Interviewer: The target is a transcriptional repressor from Deinococcus: MTMVRNTRQRQAVLQALQTTRSHPDAASIHKAVRQDLPSISLGTVYRTLDALVAGGLAVTIERAGQATRYDFRRDDHHHHAVCRSCGAIFDLEVKDAPHLPPSQLPSGFQVADVRLEVHGFCAECQ

The starting minibinder is: MSKFIKKIIKKVILFIIEKAEEIMAKAKELMKNASDDIKEKLDDLYMELKHFIKFLKRQIKNPAEVFKNAVKEFKKLKKKFEEIKKQ

Backbone model:
Amino acid sequence: MTMVRNTRQRQAVLQALQTTRSHPDAASIHKAVRQDLPSISLGTVYRTLDALVAGGLAVTIERAGQATRYDFRRDDHHHHAVCRSCGAIFDLEVKDAPHLPPSQLPSGFQVADVRLEVHGFCAECQ
Amino acid sequence: MSKFIKKIIKKVILFIIEKAEEIMAKAKELMKNASDDIKEKLDDLYMELKHFIKFLKRQIKNPAEVFKNAVKEFKKLKKKFEEIKKQ
């Protein structure tokens, strides 16, 4: 039945995203999943990634001039360091979650998520 | 890149977006009466076009090196649509 096949395809996309720390774009995920499911389409990969983002299981990382990258949301609040030279993205493990007091937010603003992004230069680009 | 050439590239990208949106609308209409197999192929193409358009809209301020690939990718997606219609 098409429902069982779609479930397997969705699980493969999720697993590919969960097992990597590379923050892949959709094309990279598609290439990885095709190793086990050669018939999977890029459209199915996009549909699955959109569903994961809508459900809060993944977040998007947007950079000018680059395809959207996806990061699986883990319990440890994903913060990033970005190398300005090579574009590498590193996970940061921040022990204490950052917050802003309500007085520093626009009136009536509800915070849903806070993500730190630090920009600099990695050891290999020094 | 000259300001003139950047404007030409932008116009071509906007035209591609318009034509991709037209194909999305046609695919959605065809899905209403398609077999389950054809409907799945049209829906996959719809998603590819949706994300292609999102990518082009982000690139409109940084145009030149993606322009050649944008034309190639649109021609590929259009060809997929025409092949699905024959089924």
């Amino acid at each position: 039945m098409t429902m069982v096949r779609n479930t397997r395809q969705r699980q493969a996309v999720l697993q590919a995203l969960q097992t990597t720390r590379s923050h892949p774009d959709a094309a990279s995920i598609h290439k990885a999943v095709r190793q086990d499911l050669p018939s999977i389409s890029l459209g199915t990969v996009y549909r699955t990634l959109d569903a994961l983002v809508a459900g809060g299981l993944a977040v998007t990382i947007e950079r000018a001039g680059q395809a959207t990258r996806y990061d699986f949301r883990r319990d440890d609040h994903h913060h990033h360091a970005v190398c300005r030279s090579c574009g590498a993205i590193f996970d940061l493990e921040v022990k204490d979650a950052p917050h802003l007091p309500p007085s520093q937010l626009p009136s009536g603003f509800q915070v849903a998520d806070v993500r730190l992004e630090v920009h600099g230069f990695c050891a290999e680009c020094q | 890149m000259s300001k003139f050439i950047k404007k030409i590239i932008k116009k071509v990208i906007l035209f591609i977006i318009e034509k991709a949106e037209e194909i999305m609308a046609k695919a959605k209409e065809l899905m209403k009466n398609a077999s389950d197999d054809i409907k799945e192929k049209l829906d996959d193409l719809y998603m590819e076009l949706k994300h292609f358009i999102k990518f082009l809209k982000r690139q409109i301020k940084n145009p030149a090196e993606v322009f050649k690939n944008a034309v190639k990718e649109f021609k590929k997606l259009k060809k997929k649509f025409e092949e699905i219609k024959k089924q």

Designer: All structures and binding changes discussed here are computed, and none is confirmed by measurement.

Interviewer: Binder Arg58 forms a salt bridge with target Glu62 and a hydrogen bond with target Thr68. Would ordering R58P give me a better binder?

Designer: No, an equivalent one is predicted, so the baseline stays. Proline makes no lasting contact, but binder Lys54 picks up the bridge to Glu62, which may compensate.

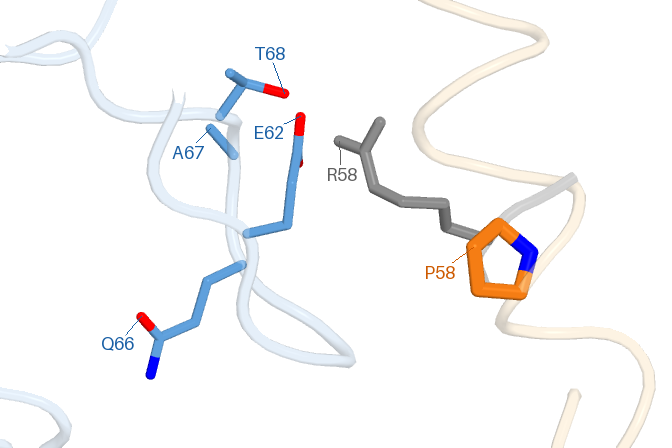
R58P, with the old side chain gray, the new one orange, and target Glu62, Gln66, Ala67 and Thr68 blue. Each close-up shows one of several predicted models, with close polar atoms joined by dashes; the text follows the consensus of the predictions, so the two can differ.

Interviewer: Binder Met47 rests against target Gly43, Tyr46 and Arg47, and binder Glu48 against target Leu42. Does M47R+E48R improve binding?

Designer: No, predicted binding is far worse, with no reliable placement on the target. Added positive charge near target Arg47 may be responsible, though the substitutions aren't separated.

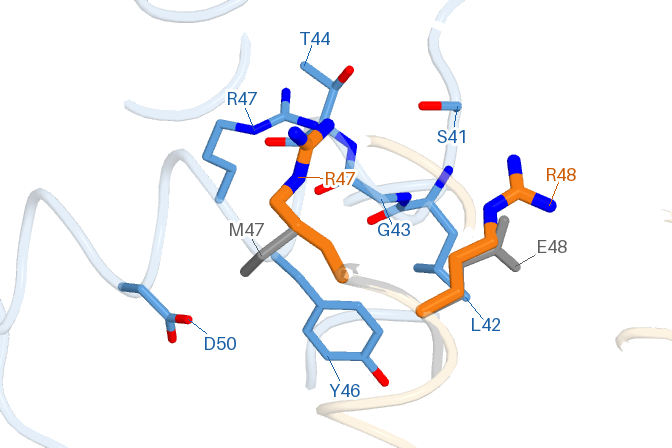
M47R+E48R overlaid on the baseline pose, near target Leu42, Gly43, Tyr46 and Arg47.

Interviewer: Give me a call on D44E+E48K. Besides Glu48, it changes binder Asp44, which lies against target Ser41, hydrogen-bonds to it and pairs with target Arg47.

Designer: Cut; modelled binding worsens, and the pose is uncertain. Either the longer acid at 44 or the charge reversal at 48 could be the cause.

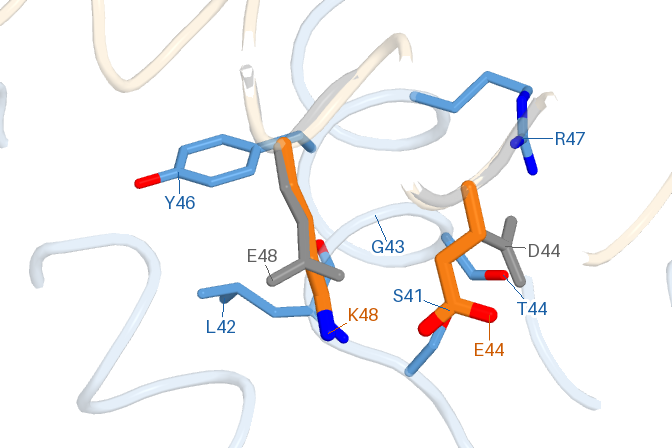
D44E+E48K overlaid on the baseline pose, near target Ser41, Leu42 and Arg47.

Interviewer: Binder Asp43 also forms a salt bridge with target Arg47. Would D43Y+E48Q give me a better binder?

Designer: No, a worse one is expected, with no dependable pose. Both substitutions remove negative charge, which plausibly suits the region around that arginine.

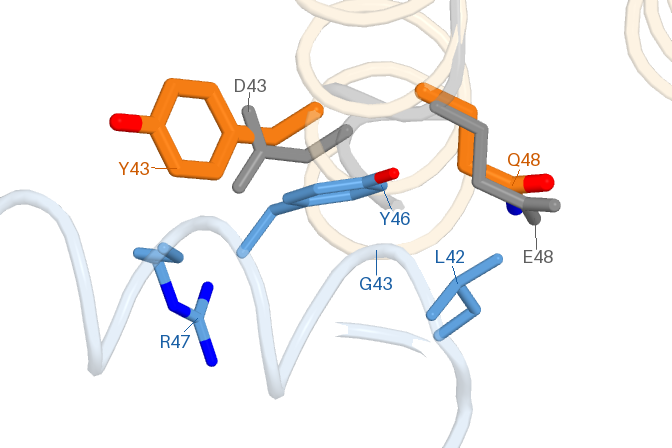
D43Y+E48Q beside target Leu42, Gly43, Tyr46 and Arg47.

Interviewer: Does D44Y+F55K improve binding? It replaces binder Asp44 along with Phe55, which only grazes target Gln66 and Ala67.

Designer: No, the prediction is far worse, and gives no trustworthy contacts. Tyrosine may be too bulky for the aspartate's place, but the lysine could contribute.

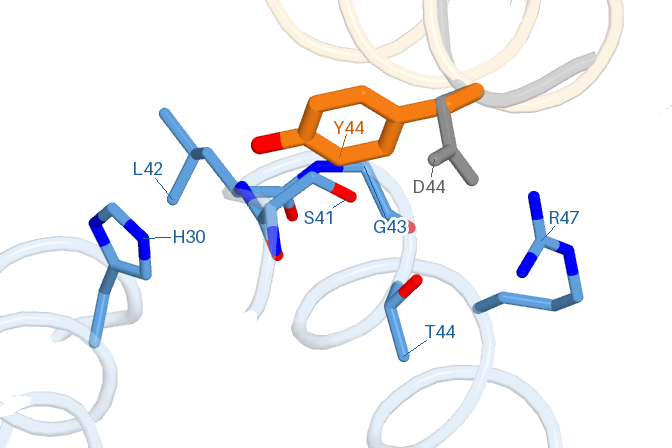
D44Y overlaid on the baseline pose, near target Ser41, Gly43 and Arg47.

Interviewer: What about D44Q alone, at that site by target Ser41 and Arg47: keep, cut, or indifferent?

Designer: Cut; computed binding worsens and the binder's placement becomes unclear. This isolates position 44. Glutamine is longer and uncharged, suggesting that aspartate's short reach, its charge or both matter.

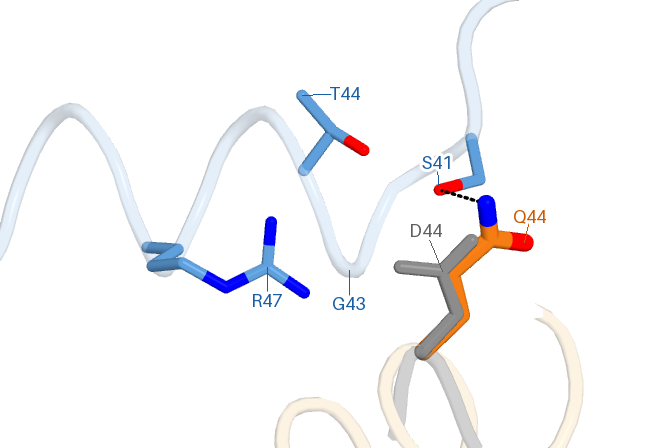
D44Q beside target Ser41, Gly43, Thr44 and Arg47.

Interviewer: D44H+R58T replaces the binder's partners in salt bridges to target Arg47 and Glu62. Is it worth ordering?

Designer: No, it is predicted to bind far worse, without a settled pose. Since position 58 tolerates proline, I suspect the loss of Asp44, though this pair can't prove it.

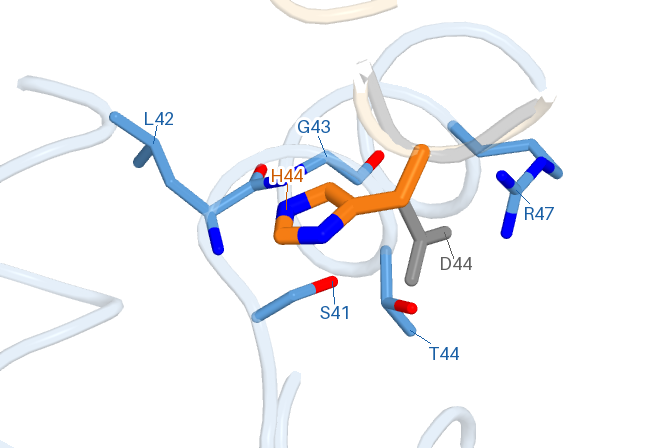
D44H overlaid on the baseline pose, near target Ser41 and Arg47.

Interviewer: Does D44F+Q59N help? Alongside Asp44, it changes binder Gln59, which brushes target Gly65.

Designer: No, it makes modelled binding far worse, and the contacts can't be trusted. Phenylalanine's side chain can supply neither aspartate's hydrogen bond nor its salt bridge, a likely cost. The asparagine's share is unknown.

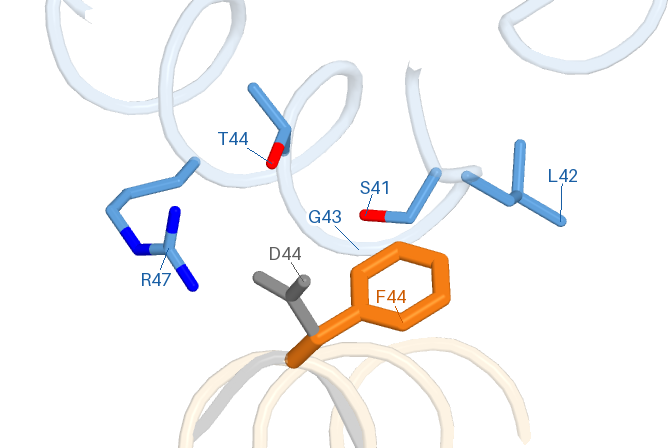
D44F overlaid on the baseline pose, near target Ser41, Gly43 and Arg47.

Interviewer: Your call on D43E+N62M? Binder Asp43 pairs with target Arg47, while Asn62, in a binder loop, has no lasting target contact.

Designer: Cut; predicted binding worsens. Keeping the charge at 43 isn't enough in this pair. Side-chain length or the altered loop might matter, but there is no reliable pose to tell us.

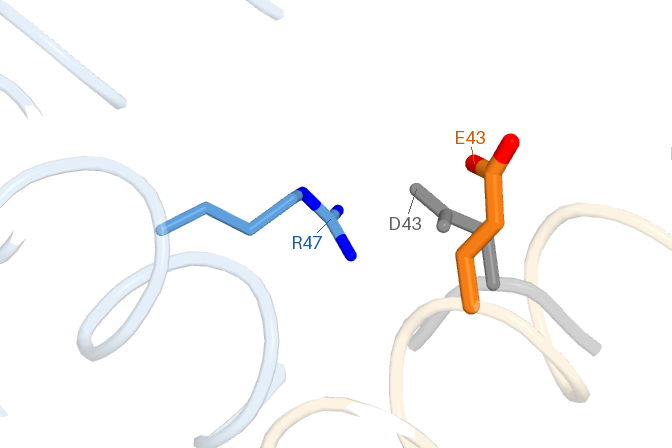
D43E beside target Arg47.

Interviewer: Binder Glu48 leans on target Leu42, and binder Lys50 just reaches target Asp50. Would E48F+K50Y be a better binder?

Designer: No, a worse one by prediction, with uncertain placement. The rings may crowd the target helix, or losing lysine may remove a weak attraction to Asp50.

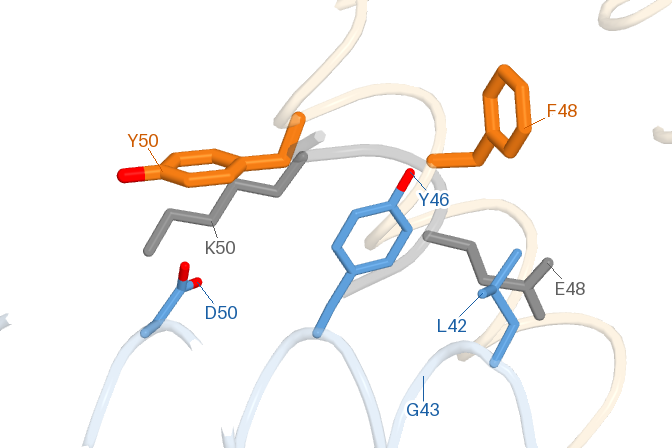
E48F+K50Y beside target Leu42, Tyr46 and Asp50.

Interviewer: Does K50R+Q59L improve binding? The old residues only skim target Asp50 and Gly65, respectively.

Designer: No, computed binding is worse, and no clear pose emerges. Such faint starting contacts don't explain the loss.

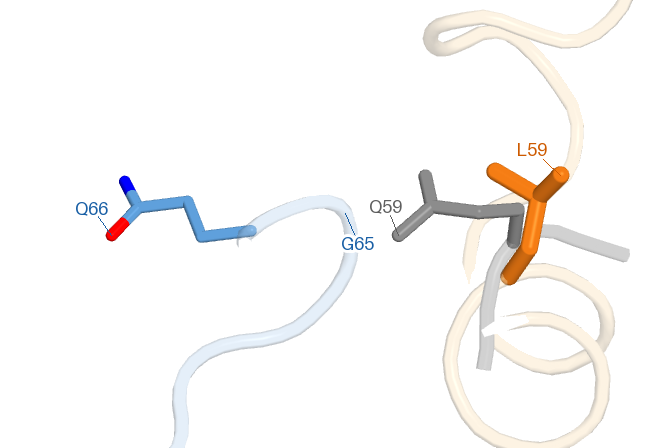
Q59L beside target Gly65 and Gln66.

Interviewer: Give me a call on M47K, changing only the methionine against target Gly43, Tyr46 and Arg47.

Designer: Cut; expected binding worsens greatly, with no dependable pose. Methionine probably offers a flexible, nonpolar cover for the glycine and the tyrosine ring. Lysine would put a positive charge there, beside target Arg47, as the earlier arginine would.

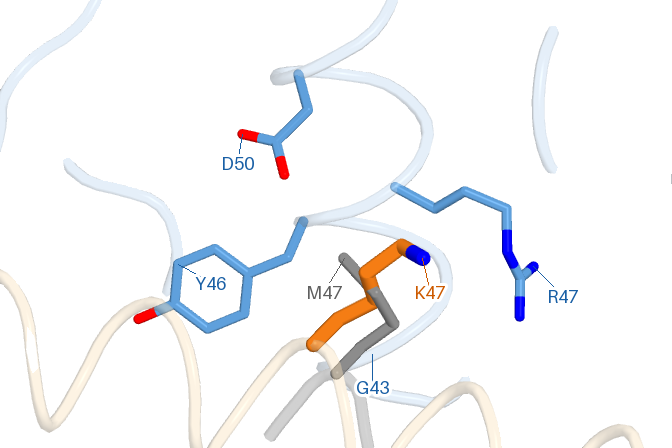
M47K beside target Gly43, Tyr46, Arg47 and Asp50.

Interviewer: Neither Ile38 in the binder's second helix nor Asn69 in its third holds a steady target contact. Would ordering I38V+N69F give me a better binder?

Designer: Yes, a far better one is predicted, and it becomes the baseline. Val38 makes no steady contact, but Phe69 lies against the target loop at Gly65, Gln66 and Ala67. Binder Glu40, Glu48 and Phe55 gain packing against target Ser41, Tyr46 and Glu62, respectively, while Asp44 loses its packing on Ser41. A flat ring covering exposed loop backbone is a plausible explanation, although valine's part isn't isolated.

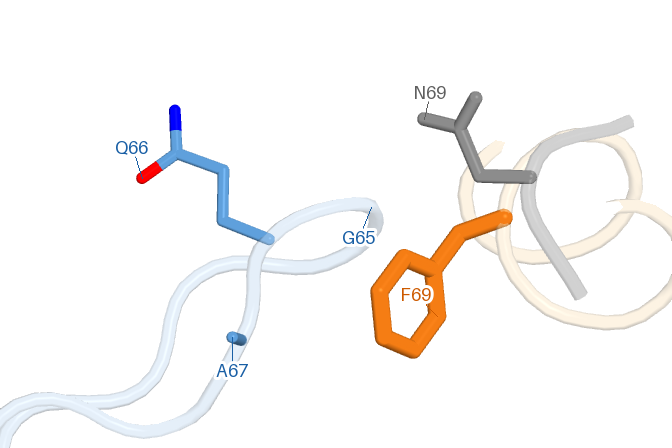
N69F beside target Gly65, Gln66 and Ala67, with the old binder overlaid on the new pose.

Interviewer: Binder Glu48 now meets target Leu42 and Tyr46, and binder Phe55 meets target Glu62. Does E48H+F55K improve binding?

Designer: No, it makes predicted binding worse. His48 keeps Tyr46 but loses Leu42. Lys55 forms a salt bridge with Glu62, hydrogen-bonds to the backbone of target Arg63 and Gln66, and rests against Gln66 and Ala67. Binder Gln59 also bonds to the Arg63 backbone. These polar contacts may not repay the cost of stripping water from lysine, or the histidine may fit poorly.

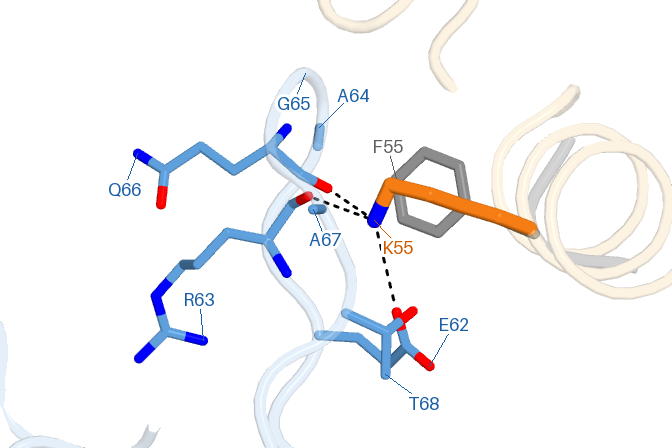
F55K beside target Glu62, Arg63, Gln66 and Ala67.

Interviewer: And F55L, replacing that same ring against target Glu62: keep, cut, or indifferent?

Designer: Keep; modelled binding improves, making this the baseline. Leu55 sits against target Ala67. Binder Gln59 gains a hydrogen bond to the backbone of target Gly65, and binder Glu65 settles against target Ala64. A smaller nonpolar side chain may let the loop nestle closer.

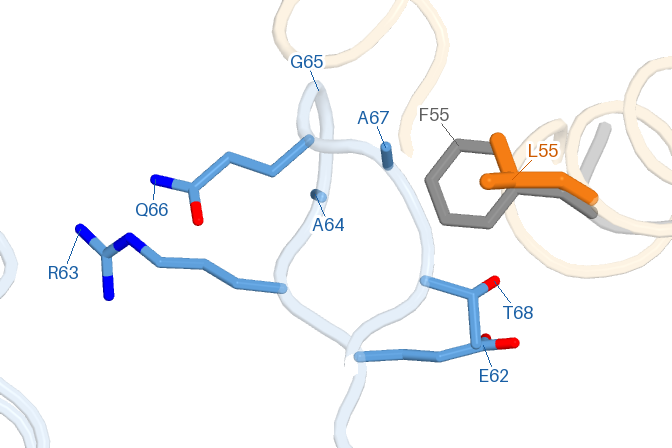
F55L beside target Glu62, Ala64, Gly65 and Ala67.

Interviewer: Would E48M give me a better binder, given that Glu48 lies against target Leu42 and Tyr46?

Designer: No, an equivalent one is expected, so Glu48 stays. Methionine touches the same residues, suggesting that a flexible chain to pack with matters more here than negative charge.

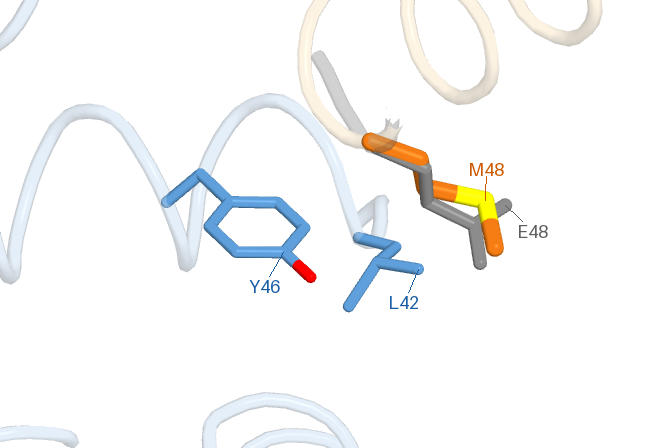
E48M beside target Leu42 and Tyr46.

Interviewer: Binder Leu55 touches target Ala67, while binder Gln59 bonds to the backbone of target Arg63 and Gly65 and rests on Ala64. Does L55R+Q59S improve binding?

Designer: No, computed binding is far worse. Arg55 lies along target Gln66 and Ala67, and Ser59 keeps only the Gly65 bond. Serine is probably too short to span the loop, and arginine may bring an unwelcome charge. Either could dominate.

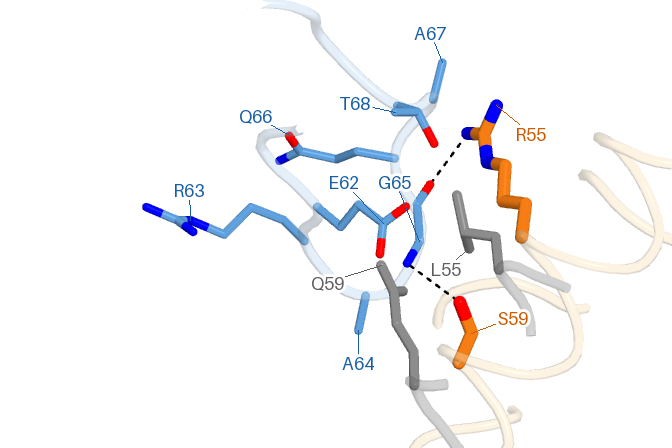
L55R+Q59S beside the target loop from Glu62 to Thr68.

Interviewer: Your call on V66A+I84L? Binder Val66 grazes target Gly65, and binder Ile84 has no lasting target contact.

Designer: Indifferent; predicted binding is flat, and the baseline stays. Ala66 still grazes Gly65 and Leu84 remains uninvolved, so both positions seem peripheral. Binder Leu55 adds contact with target Glu62, and Gln59 a bond to the backbone of target Gln66, without evident benefit.

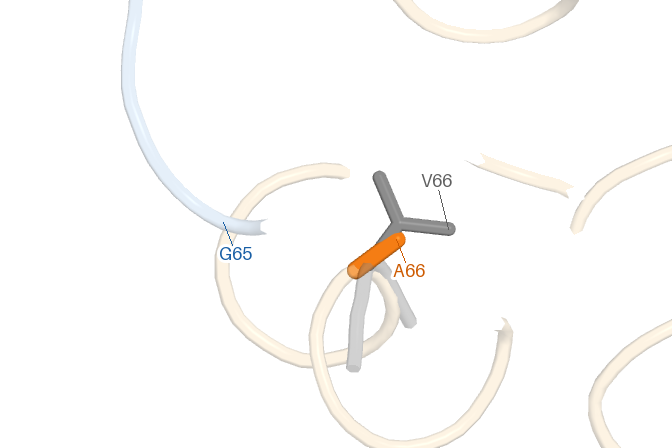
V66A beside target Gly65.

Interviewer: Binder Phe69 covers target Gly65, Gln66 and Ala67. Would ordering F69Q give me a better binder?

Designer: No, a far worse one is predicted. Gln69 merely brushes Gly65. Binder Leu55 loses target Ala67, Glu48 loses target Tyr46, and Asp44 loses a hydrogen bond to the backbone of target Leu42. With Val38 still present, this isolates the phenylalanine, which appears to steady the wider interface.

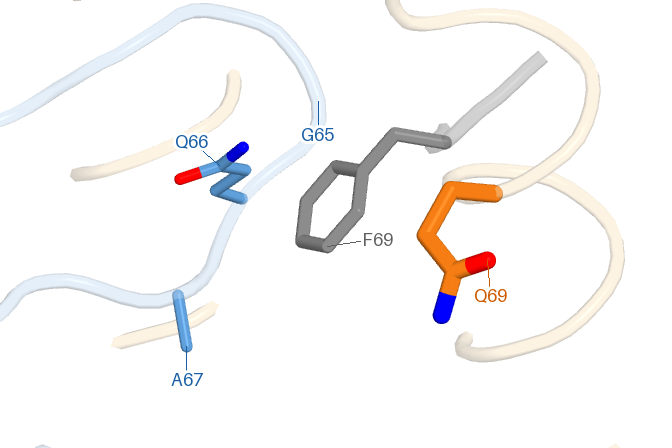
F69Q beside target Gly65, Gln66 and Ala67.

Interviewer: Which design comes out best overall?

Designer: The one carrying I38V+F55L+N69F, predicted to bind far better than the start: MSKFIKKIIKKVILFIIEKAEEIMAKAKELMKNASDDVKEKLDDLYMELKHFIKLLKRQIKNPAEVFKFAVKEFKKLKKKFEEIKKQ

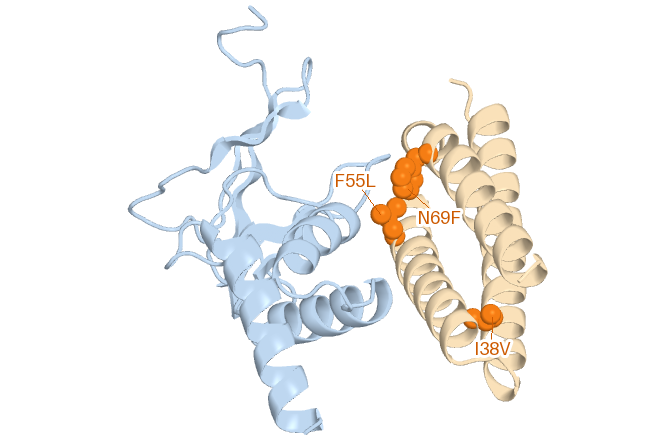
The final complex, with the target pale blue, the binder pale orange, and the I38V+F55L+N69F side chains as orange spheres.

Interviewer: What does this target want from a binder?

Designer: The predictions favor holding a helix and a loop of the target together. At the helix, they favor a short acid at binder position 44, where aspartate ends up hydrogen-bonding to the backbone of target Leu42 and Gly43, and nonpolar Met47 across target Gly43, Tyr46 and Arg47. Glutamate or methionine serves at 48. Binder Asp43 pairs with target Arg47, and binder His51 meets target Tyr46 and Asp50, though no variant isolates either.

At the loop, they favor the binder's aromatic Phe69 over target Gly65 to Ala67, compact nonpolar Leu55 beside it, and probably the long, polar Gln59 for backbone hydrogen bonds. Binder Arg58 pairs with target Glu62 but looks replaceable in the starting design.

They argue against replacing Asp44, placing positive charge at 47, or trading the ring at 69 for a polar amide. Positive charge at 48 or 55 also looks risky, though that evidence comes only from paired substitutions.